The target is a FIMAH domain-containing protein from Virgibacillus.

Target sequence: MRRNYLLYTITTDDLTEKIAELKNQGEISGDETVRMLTMHLQAVKQFEKQQAAEKVVKHMDGFLQLLKRQYEVGDISEKGYRQMEIEAKSMQQQW

Starting nanobody, numbered sequentially along the chain: EVQLVESGGGLVQPGGSLRLSCAASGRYFEAFTIGWFRQAPGKGRELVASIEIMYGETYYPDSVEGRFTISRDNAKRMVYLQMNSLRAEDTAVYYCAAKYAYDPSLEYEYWGQGTQVTVSS

All structures and binding changes described here are a model's predictions rather than experimental observations.

## Mutant 1

Met54Leu, in CDR2, comes out ahead of the starting design in the prediction. Leucine keeps methionine's contacts with target Gly62, Gln65 and Leu66, and may fit this helical surface with less loss of flexibility. Binder Tyr55 also switches its hydrogen bond from the target's Lys58 backbone to His59, and binder Tyr102 reaches target Ala43. This mutant becomes the incumbent.

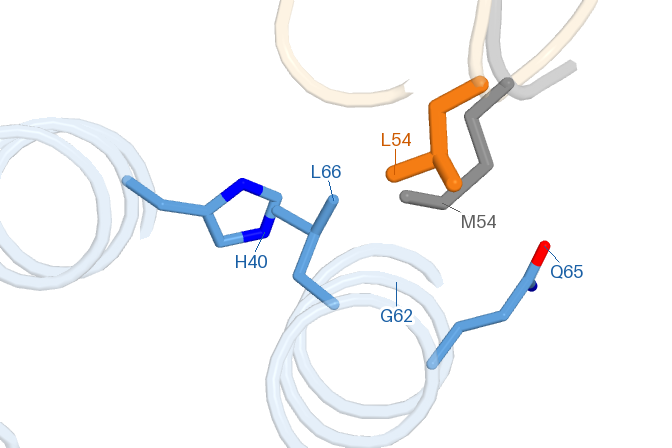
Met54Leu near target Gly62, Gln65 and Leu66, with the old side chain gray, the new one orange and target residues blue. Throughout, dashed lines are the polar contacts of just the one model drawn; only those that persist from model to model count as bonds in the text.

## Mutant 2

With Tyr55Arg in CDR2 and Asp103Gln and Tyr110Trp in CDR3, computed binding goes down sharply, and the complex cannot be modelled reliably. In the incumbent, Tyr55 lies against target Lys58, His59 and Gly62, Asp103 forms a salt bridge with target Arg35, and Tyr110 hydrogen-bonds to target Glu32. Placing arginine beside a lysine and neutralizing the aspartate could both be costly.

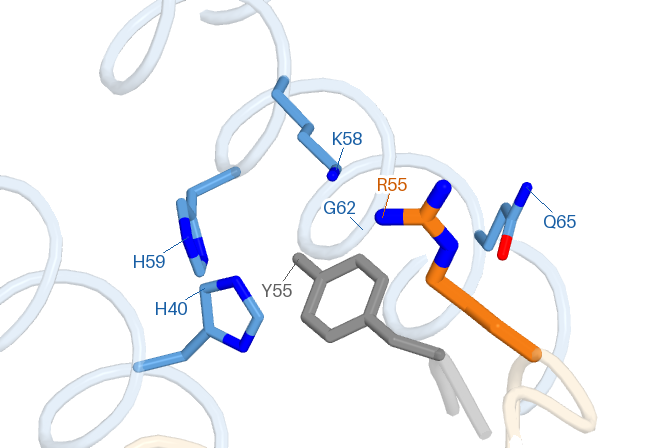
Tyr55Arg with target His40, Lys58, His59 and Gly62.

## Mutant 3

Glu30Asp in CDR1, with Tyr100Leu and Pro104Gly in CDR3, falls far behind in the prediction. No dependable binding mode emerges. Shortening Glu30 may strain its salt bridge to target Arg69, leucine may cover target Glu32, Arg35, Met36 and Met39 less well than a ring does, and glycine may loosen the loop. These effects cannot be separated.

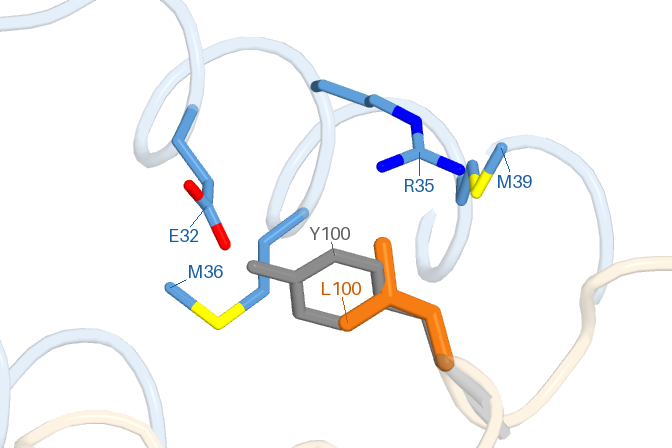
Tyr100Leu with target Glu32, Arg35, Met36 and Met39.

## Mutant 4

Predicted binding is improved by Tyr100Phe and Leu106Gly, both in CDR3. Phenylalanine gives up the hydrogen bond to target Glu32 but still rests against that residue, Arg35, Met36 and Met39, suggesting that the ring matters more than the hydroxyl. Neither Leu106 nor its replacement holds a lasting target contact. Either change could be responsible, and both pass into the new incumbent.

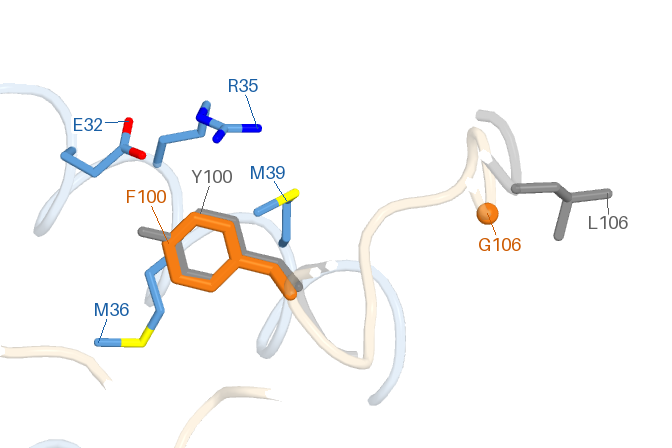
Tyr100Phe and Leu106Gly, with target Glu32, Arg35, Met36 and Met39.

## Mutant 5

Arg27Phe in CDR1, Leu54Met in CDR2 and Asp103Pro in CDR3 together reduce predicted binding greatly. The nanobody docks differently, with Met54 now against target Arg35 and Met36. The salt bridges from Arg27 to target Asp75 and from Asp103 to target Arg35 are gone. Since methionine suited the original orientation in the starting design, the lost charges are the likelier cause.

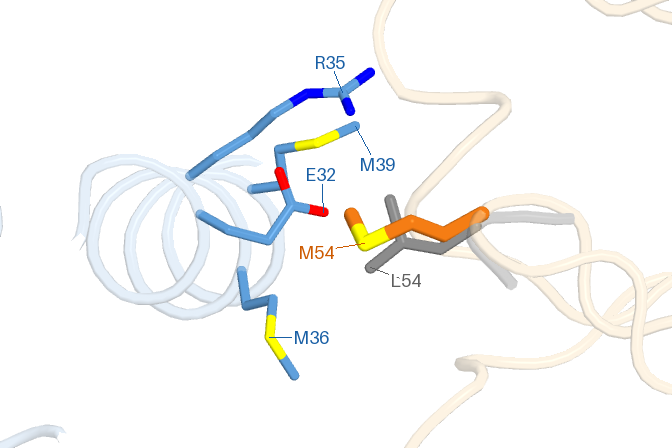
Leu54Met with target Glu32, Arg35, Met36 and Met39, the old binder superimposed on the new pose.

## Mutant 6

Ile34Met, in CDR1, leaves predicted binding essentially unchanged. Neither side chain makes sustained contact with the target, so exchanging one hydrophobic residue for another probably matters little here. The incumbent stays.

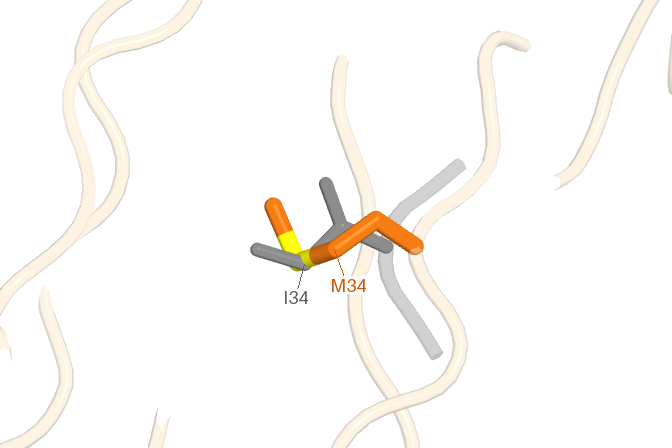
Ile34Met, with no target residue near enough to draw.

## Mutant 7

Glu30Pro, in CDR1, sends computed binding far down. The model finds no convincing placement for the nanobody. Glutamate lay against target Arg69 and paired with its charge; proline cannot form that salt bridge and may also distort the loop.

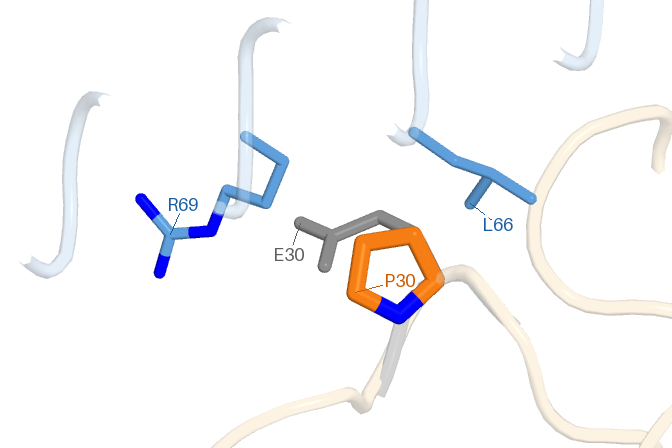
Glu30Pro near target Leu66 and Arg69, with the mutant overlaid on the incumbent's pose.

## Mutant 8

Ala31Gly, also in CDR1, comes out far behind in the prediction. Alanine's methyl group nestles against target Met36 and Leu66, which glycine only grazes. New hydrogen bonds elsewhere, including one from binder Tyr28 to target Asp75, do not compensate. The methyl probably fills a small hydrophobic space and may help steady the backbone.

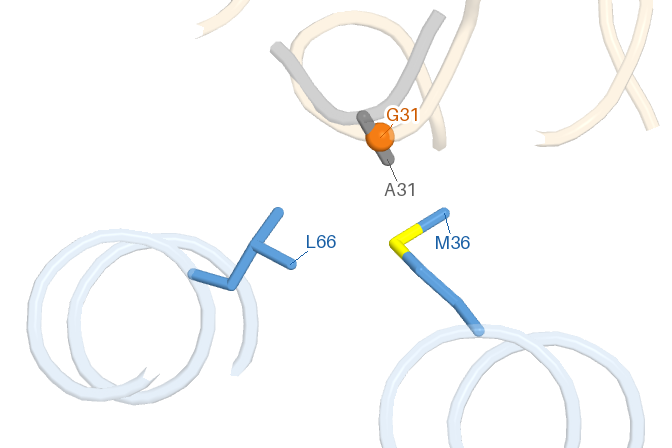
Ala31Gly with target Met36 and Leu66.

## Mutant 9

Predicted binding is greatly reduced by the CDR1 pair Tyr28Gln and Ala31Val. The resulting complex is too uncertain to interpret. Tyr28 covered target Glu32, Thr33, Met36 and Gln70 and hydrogen-bonded to Thr33. Glutamine lacks its broad face, while valine may crowd target Met36 and Leu66, so either change could be at fault.

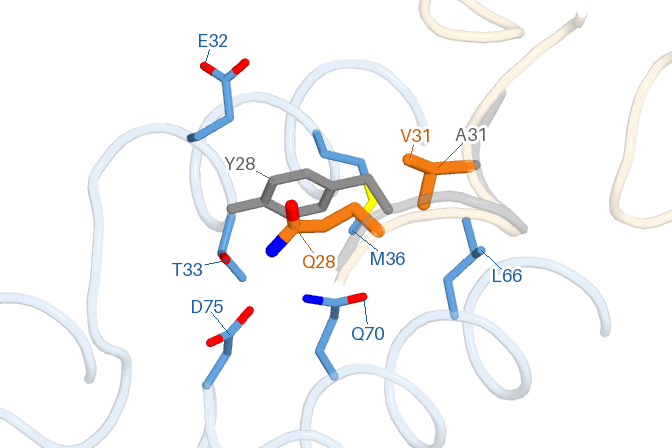
Tyr28Gln and Ala31Val overlaid on the incumbent's pose, with target Thr33, Met36, Leu66 and Gln70.

## Mutant 10

With Tyr55Val alone, in CDR2, computed binding drops steeply. Tyrosine lay along target Lys58 and His59 and hydrogen-bonded to the histidine, whereas valine just brushes Lys58. This site appears to need more reach than a short, branched side chain offers.

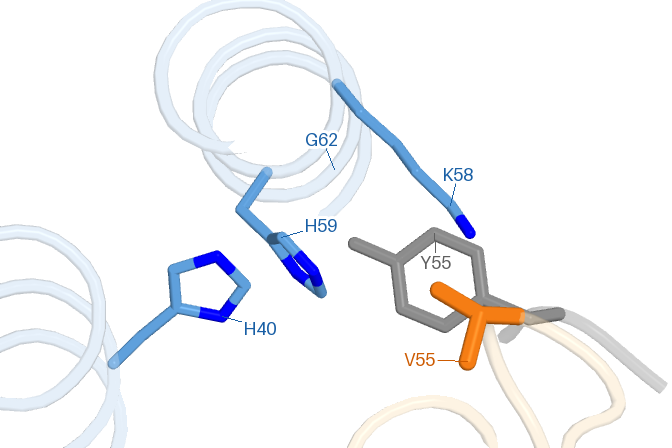
Tyr55Val with target His40, Lys58, His59 and Gly62.

## Mutant 11

The neighboring CDR2 changes Leu54Val and Tyr55Asn finish far behind the incumbent in the prediction. No trustworthy arrangement is found. Both side chains are shortened, which plausibly withdraws the loop's contacts along the target helix from Lys58 to Leu66.

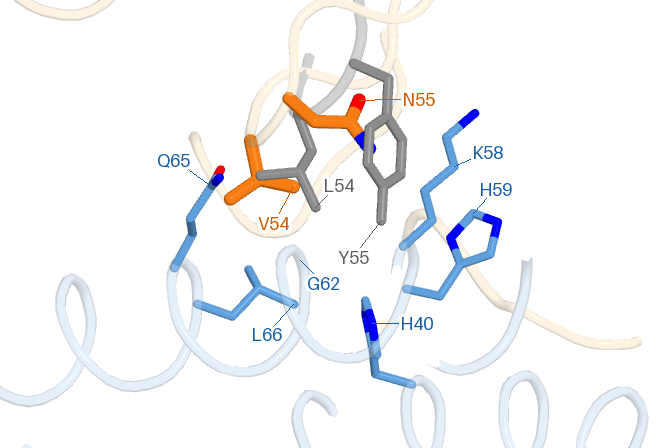
Leu54Val and Tyr55Asn with target Lys58, His59, Gly62, Gln65 and Leu66.

## Mutant 12

Tyr102Trp, in CDR3, reduces predicted binding. Tyrosine sat against target Met39, His40 and Ala43 and hydrogen-bonded to target His59. Tryptophan touches only Ala43 and His59, without the hydrogen bond, so its larger ring system may be unable to settle as closely.

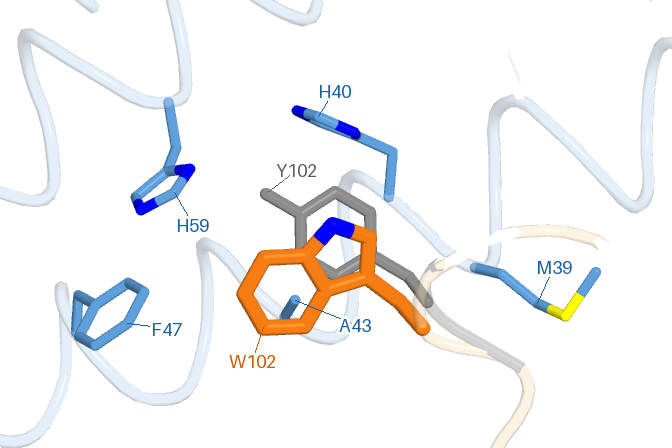
Tyr102Trp with target Met39, His40, Ala43 and His59.

## Mutant 13

Computed binding goes down heavily with Arg27Val, in CDR1. The nanobody's position becomes uncertain. Arginine supplied a salt bridge to target Asp75 and a hydrogen bond to the backbone of target Val73, and valine's side chain can make neither. This supports the idea that losing Arg27 contributed to the result for mutant 5.

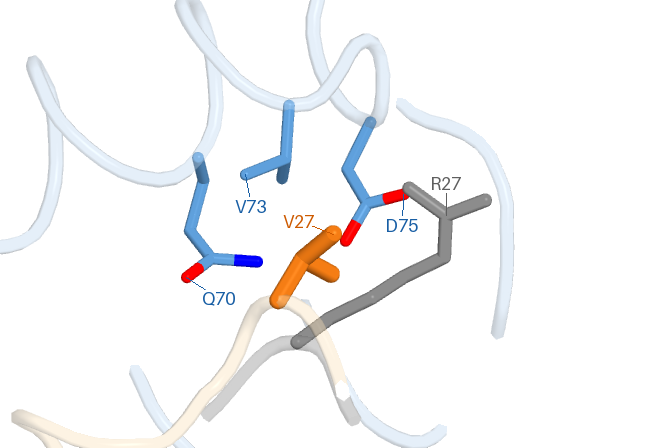
Arg27Val near target Gln70, Val73 and Asp75, with the mutant overlaid on the incumbent's pose.

## Mutant 14

Tyr28Phe and Ile34Met in CDR1, with Tyr102Phe in CDR3, come out ahead in the prediction. Phe28 still covers target Glu32, Thr33, Met36 and Gln70, though hydrogen bonding to Thr33 is lost. Phe102 lies against target His40, Ala43 and His59, giving up the hydrogen bond to His59 and the contact with Met39. Met34 stays clear of the target and was neutral alone.

Both hydroxyls thus seem dispensable, perhaps because their bonds hardly repay the cost of shedding water, although no single change can be credited. All three enter the incumbent.

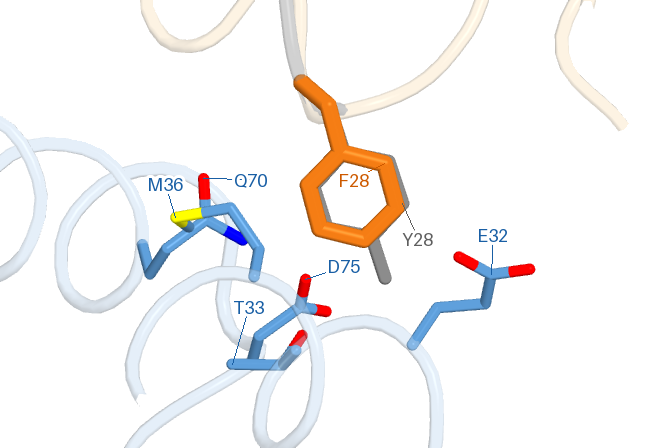
Tyr28Phe with target Glu32, Thr33, Met36 and Gln70.

## Mutant 15

Arg27Lys in CDR1, Tyr55Ile in CDR2 and Tyr110Phe in CDR3 greatly reduce predicted binding. The model yields no credible complex. Lysine keeps the charge but may not reproduce arginine's bonds to target Val73 and Asp75, and Tyr110 only skimmed target Glu32 and Arg35. Isoleucine resembles the valine of mutant 10, so the change at 55 might suffice to explain the loss.

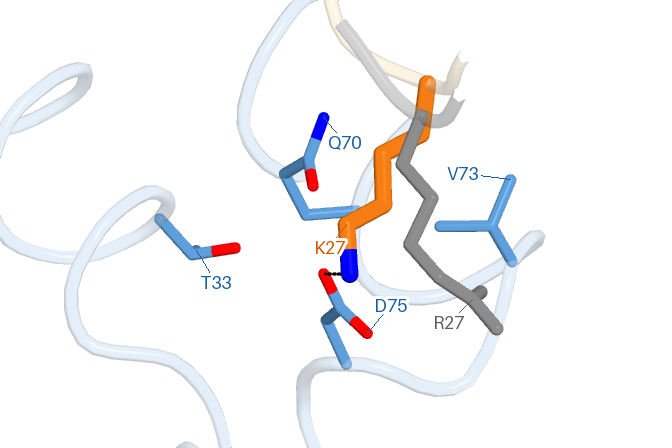
Arg27Lys with target Gln70, Val73 and Asp75.

## Mutant 16

With Tyr55His in CDR2 and Phe102Gln in CDR3, computed binding goes down. His55 keeps contact with target Lys58, and Gln102 lies against target Met39, His40 and Ala43, but neither retains its predecessor's contact with target His59. Uncovering that histidine may be the cost, along with lost contacts from binder Ala31 to target Leu66 and binder Pro104 to target Met39.

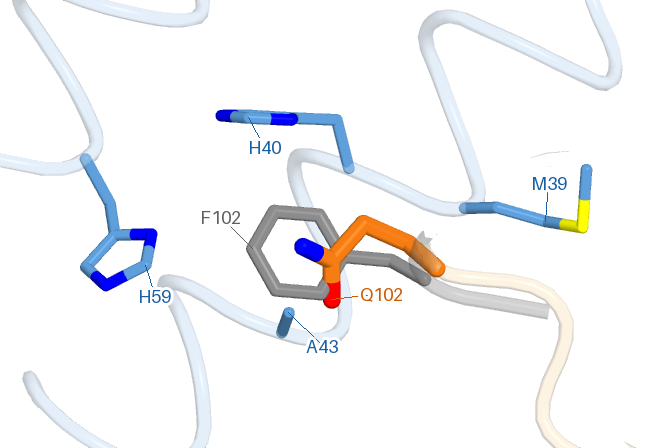
Phe102Gln with target Met39, His40, Ala43 and His59.

## Mutant 17

Ala101Met, in CDR3, improves predicted binding. Alanine had no persistent target contact, whereas methionine lightly touches target Met39, His40 and Leu66. A salt bridge between binder Glu57 and target Lys58 disappears. The flexible side chain may fill spare space, though such light contacts explain the gain only partly. This mutant becomes the incumbent.

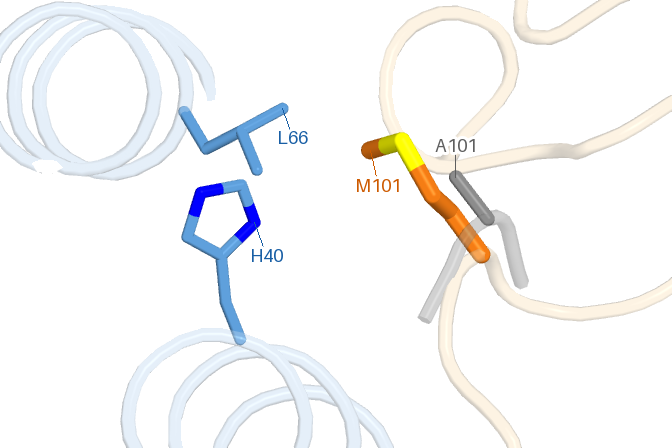
Ala101Met with target His40 and Leu66.

## Mutant 18

Phe28Leu in CDR1, Tyr55Phe in CDR2 and Met101Trp in CDR3 land far behind in the prediction. No binding orientation is well supported. Leucine removes the ring lying over target Thr33 and Met36, phenylalanine cannot make the hydrogen bond that Tyr55 now forms with target His40, and tryptophan may overfill the space at 101. Any of these could contribute.

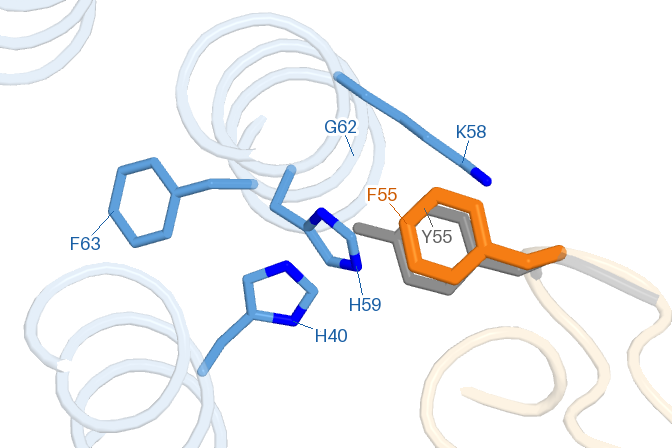
Tyr55Phe near target His40, Lys58, His59 and Gly62, with the mutant overlaid on the incumbent's pose.

## Mutant 19

Predicted binding is reduced by Tyr55Gln, in CDR2. Glutamine hydrogen-bonds to target Lys58 but gives up tyrosine's bond to target His40 and its close fit against His40, Lys58, His59 and Gly62. A new polar link apparently cannot replace that broad coverage, and the incumbent stands.

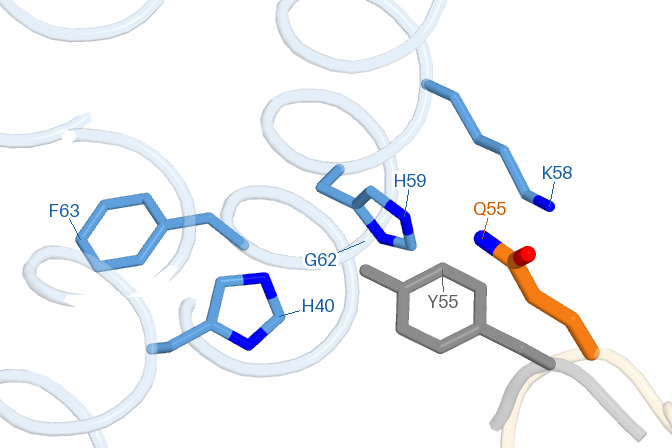
Tyr55Gln with target His40, Lys58, His59 and Gly62.

## What the target asks of a binder

The best design is mutant 17, which is far ahead of the start in predicted binding and has a confidently modelled interface. It carries Tyr28Phe, Ile34Met, Met54Leu, Tyr100Phe, Ala101Met, Tyr102Phe and Leu106Gly.

Final sequence: EVQLVESGGGLVQPGGSLRLSCAASGRFFEAFTMGWFRQAPGKGRELVASIEILYGETYYPDSVEGRFTISRDNAKRMVYLQMNSLRAEDTAVYYCAAKFMFDPSGEYEYWGQGTQVTVSS

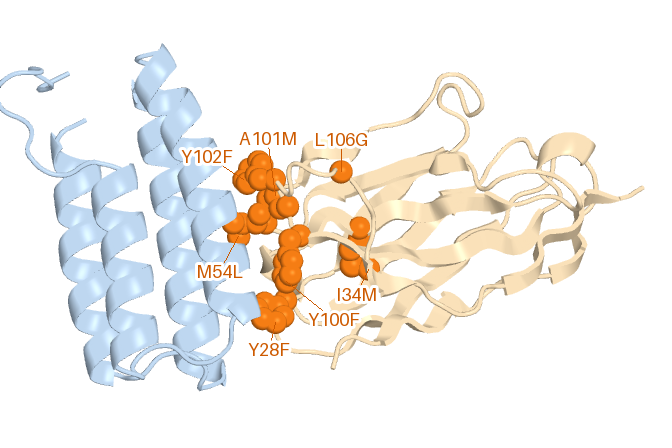
The whole final complex, with the target pale blue, the binder pale orange and side chains that differ from the start as orange spheres.

The predictions favor aromatic and aliphatic side chains across the target's helices. Phenylalanine serves at binder positions 28 and 100, around target Met36, and at 102, against target His40, Ala43 and His59. Binder position 54 prefers leucine to methionine beside target Leu66, position 31 suits alanine, and position 101 gains from methionine. At 55 they favor tyrosine, spanning target His40, Lys58, His59 and Gly62; every mutant that replaces it falls behind.

Around this core, they favor complementary charges: binder Arg27 with target Asp75, and binder Glu30 with target Arg69. Binder Asp103 and Glu109 both pair with target Arg35, though neither is tested alone.

The changes to avoid, according to the model, are those that break these charge pairs, remove the methyl at 31, shrink the side chain at 55 or enlarge the ring at 102. Hydrogen bonds from the hydroxyls at 28, 100 and 102 appear expendable as long as the rings remain.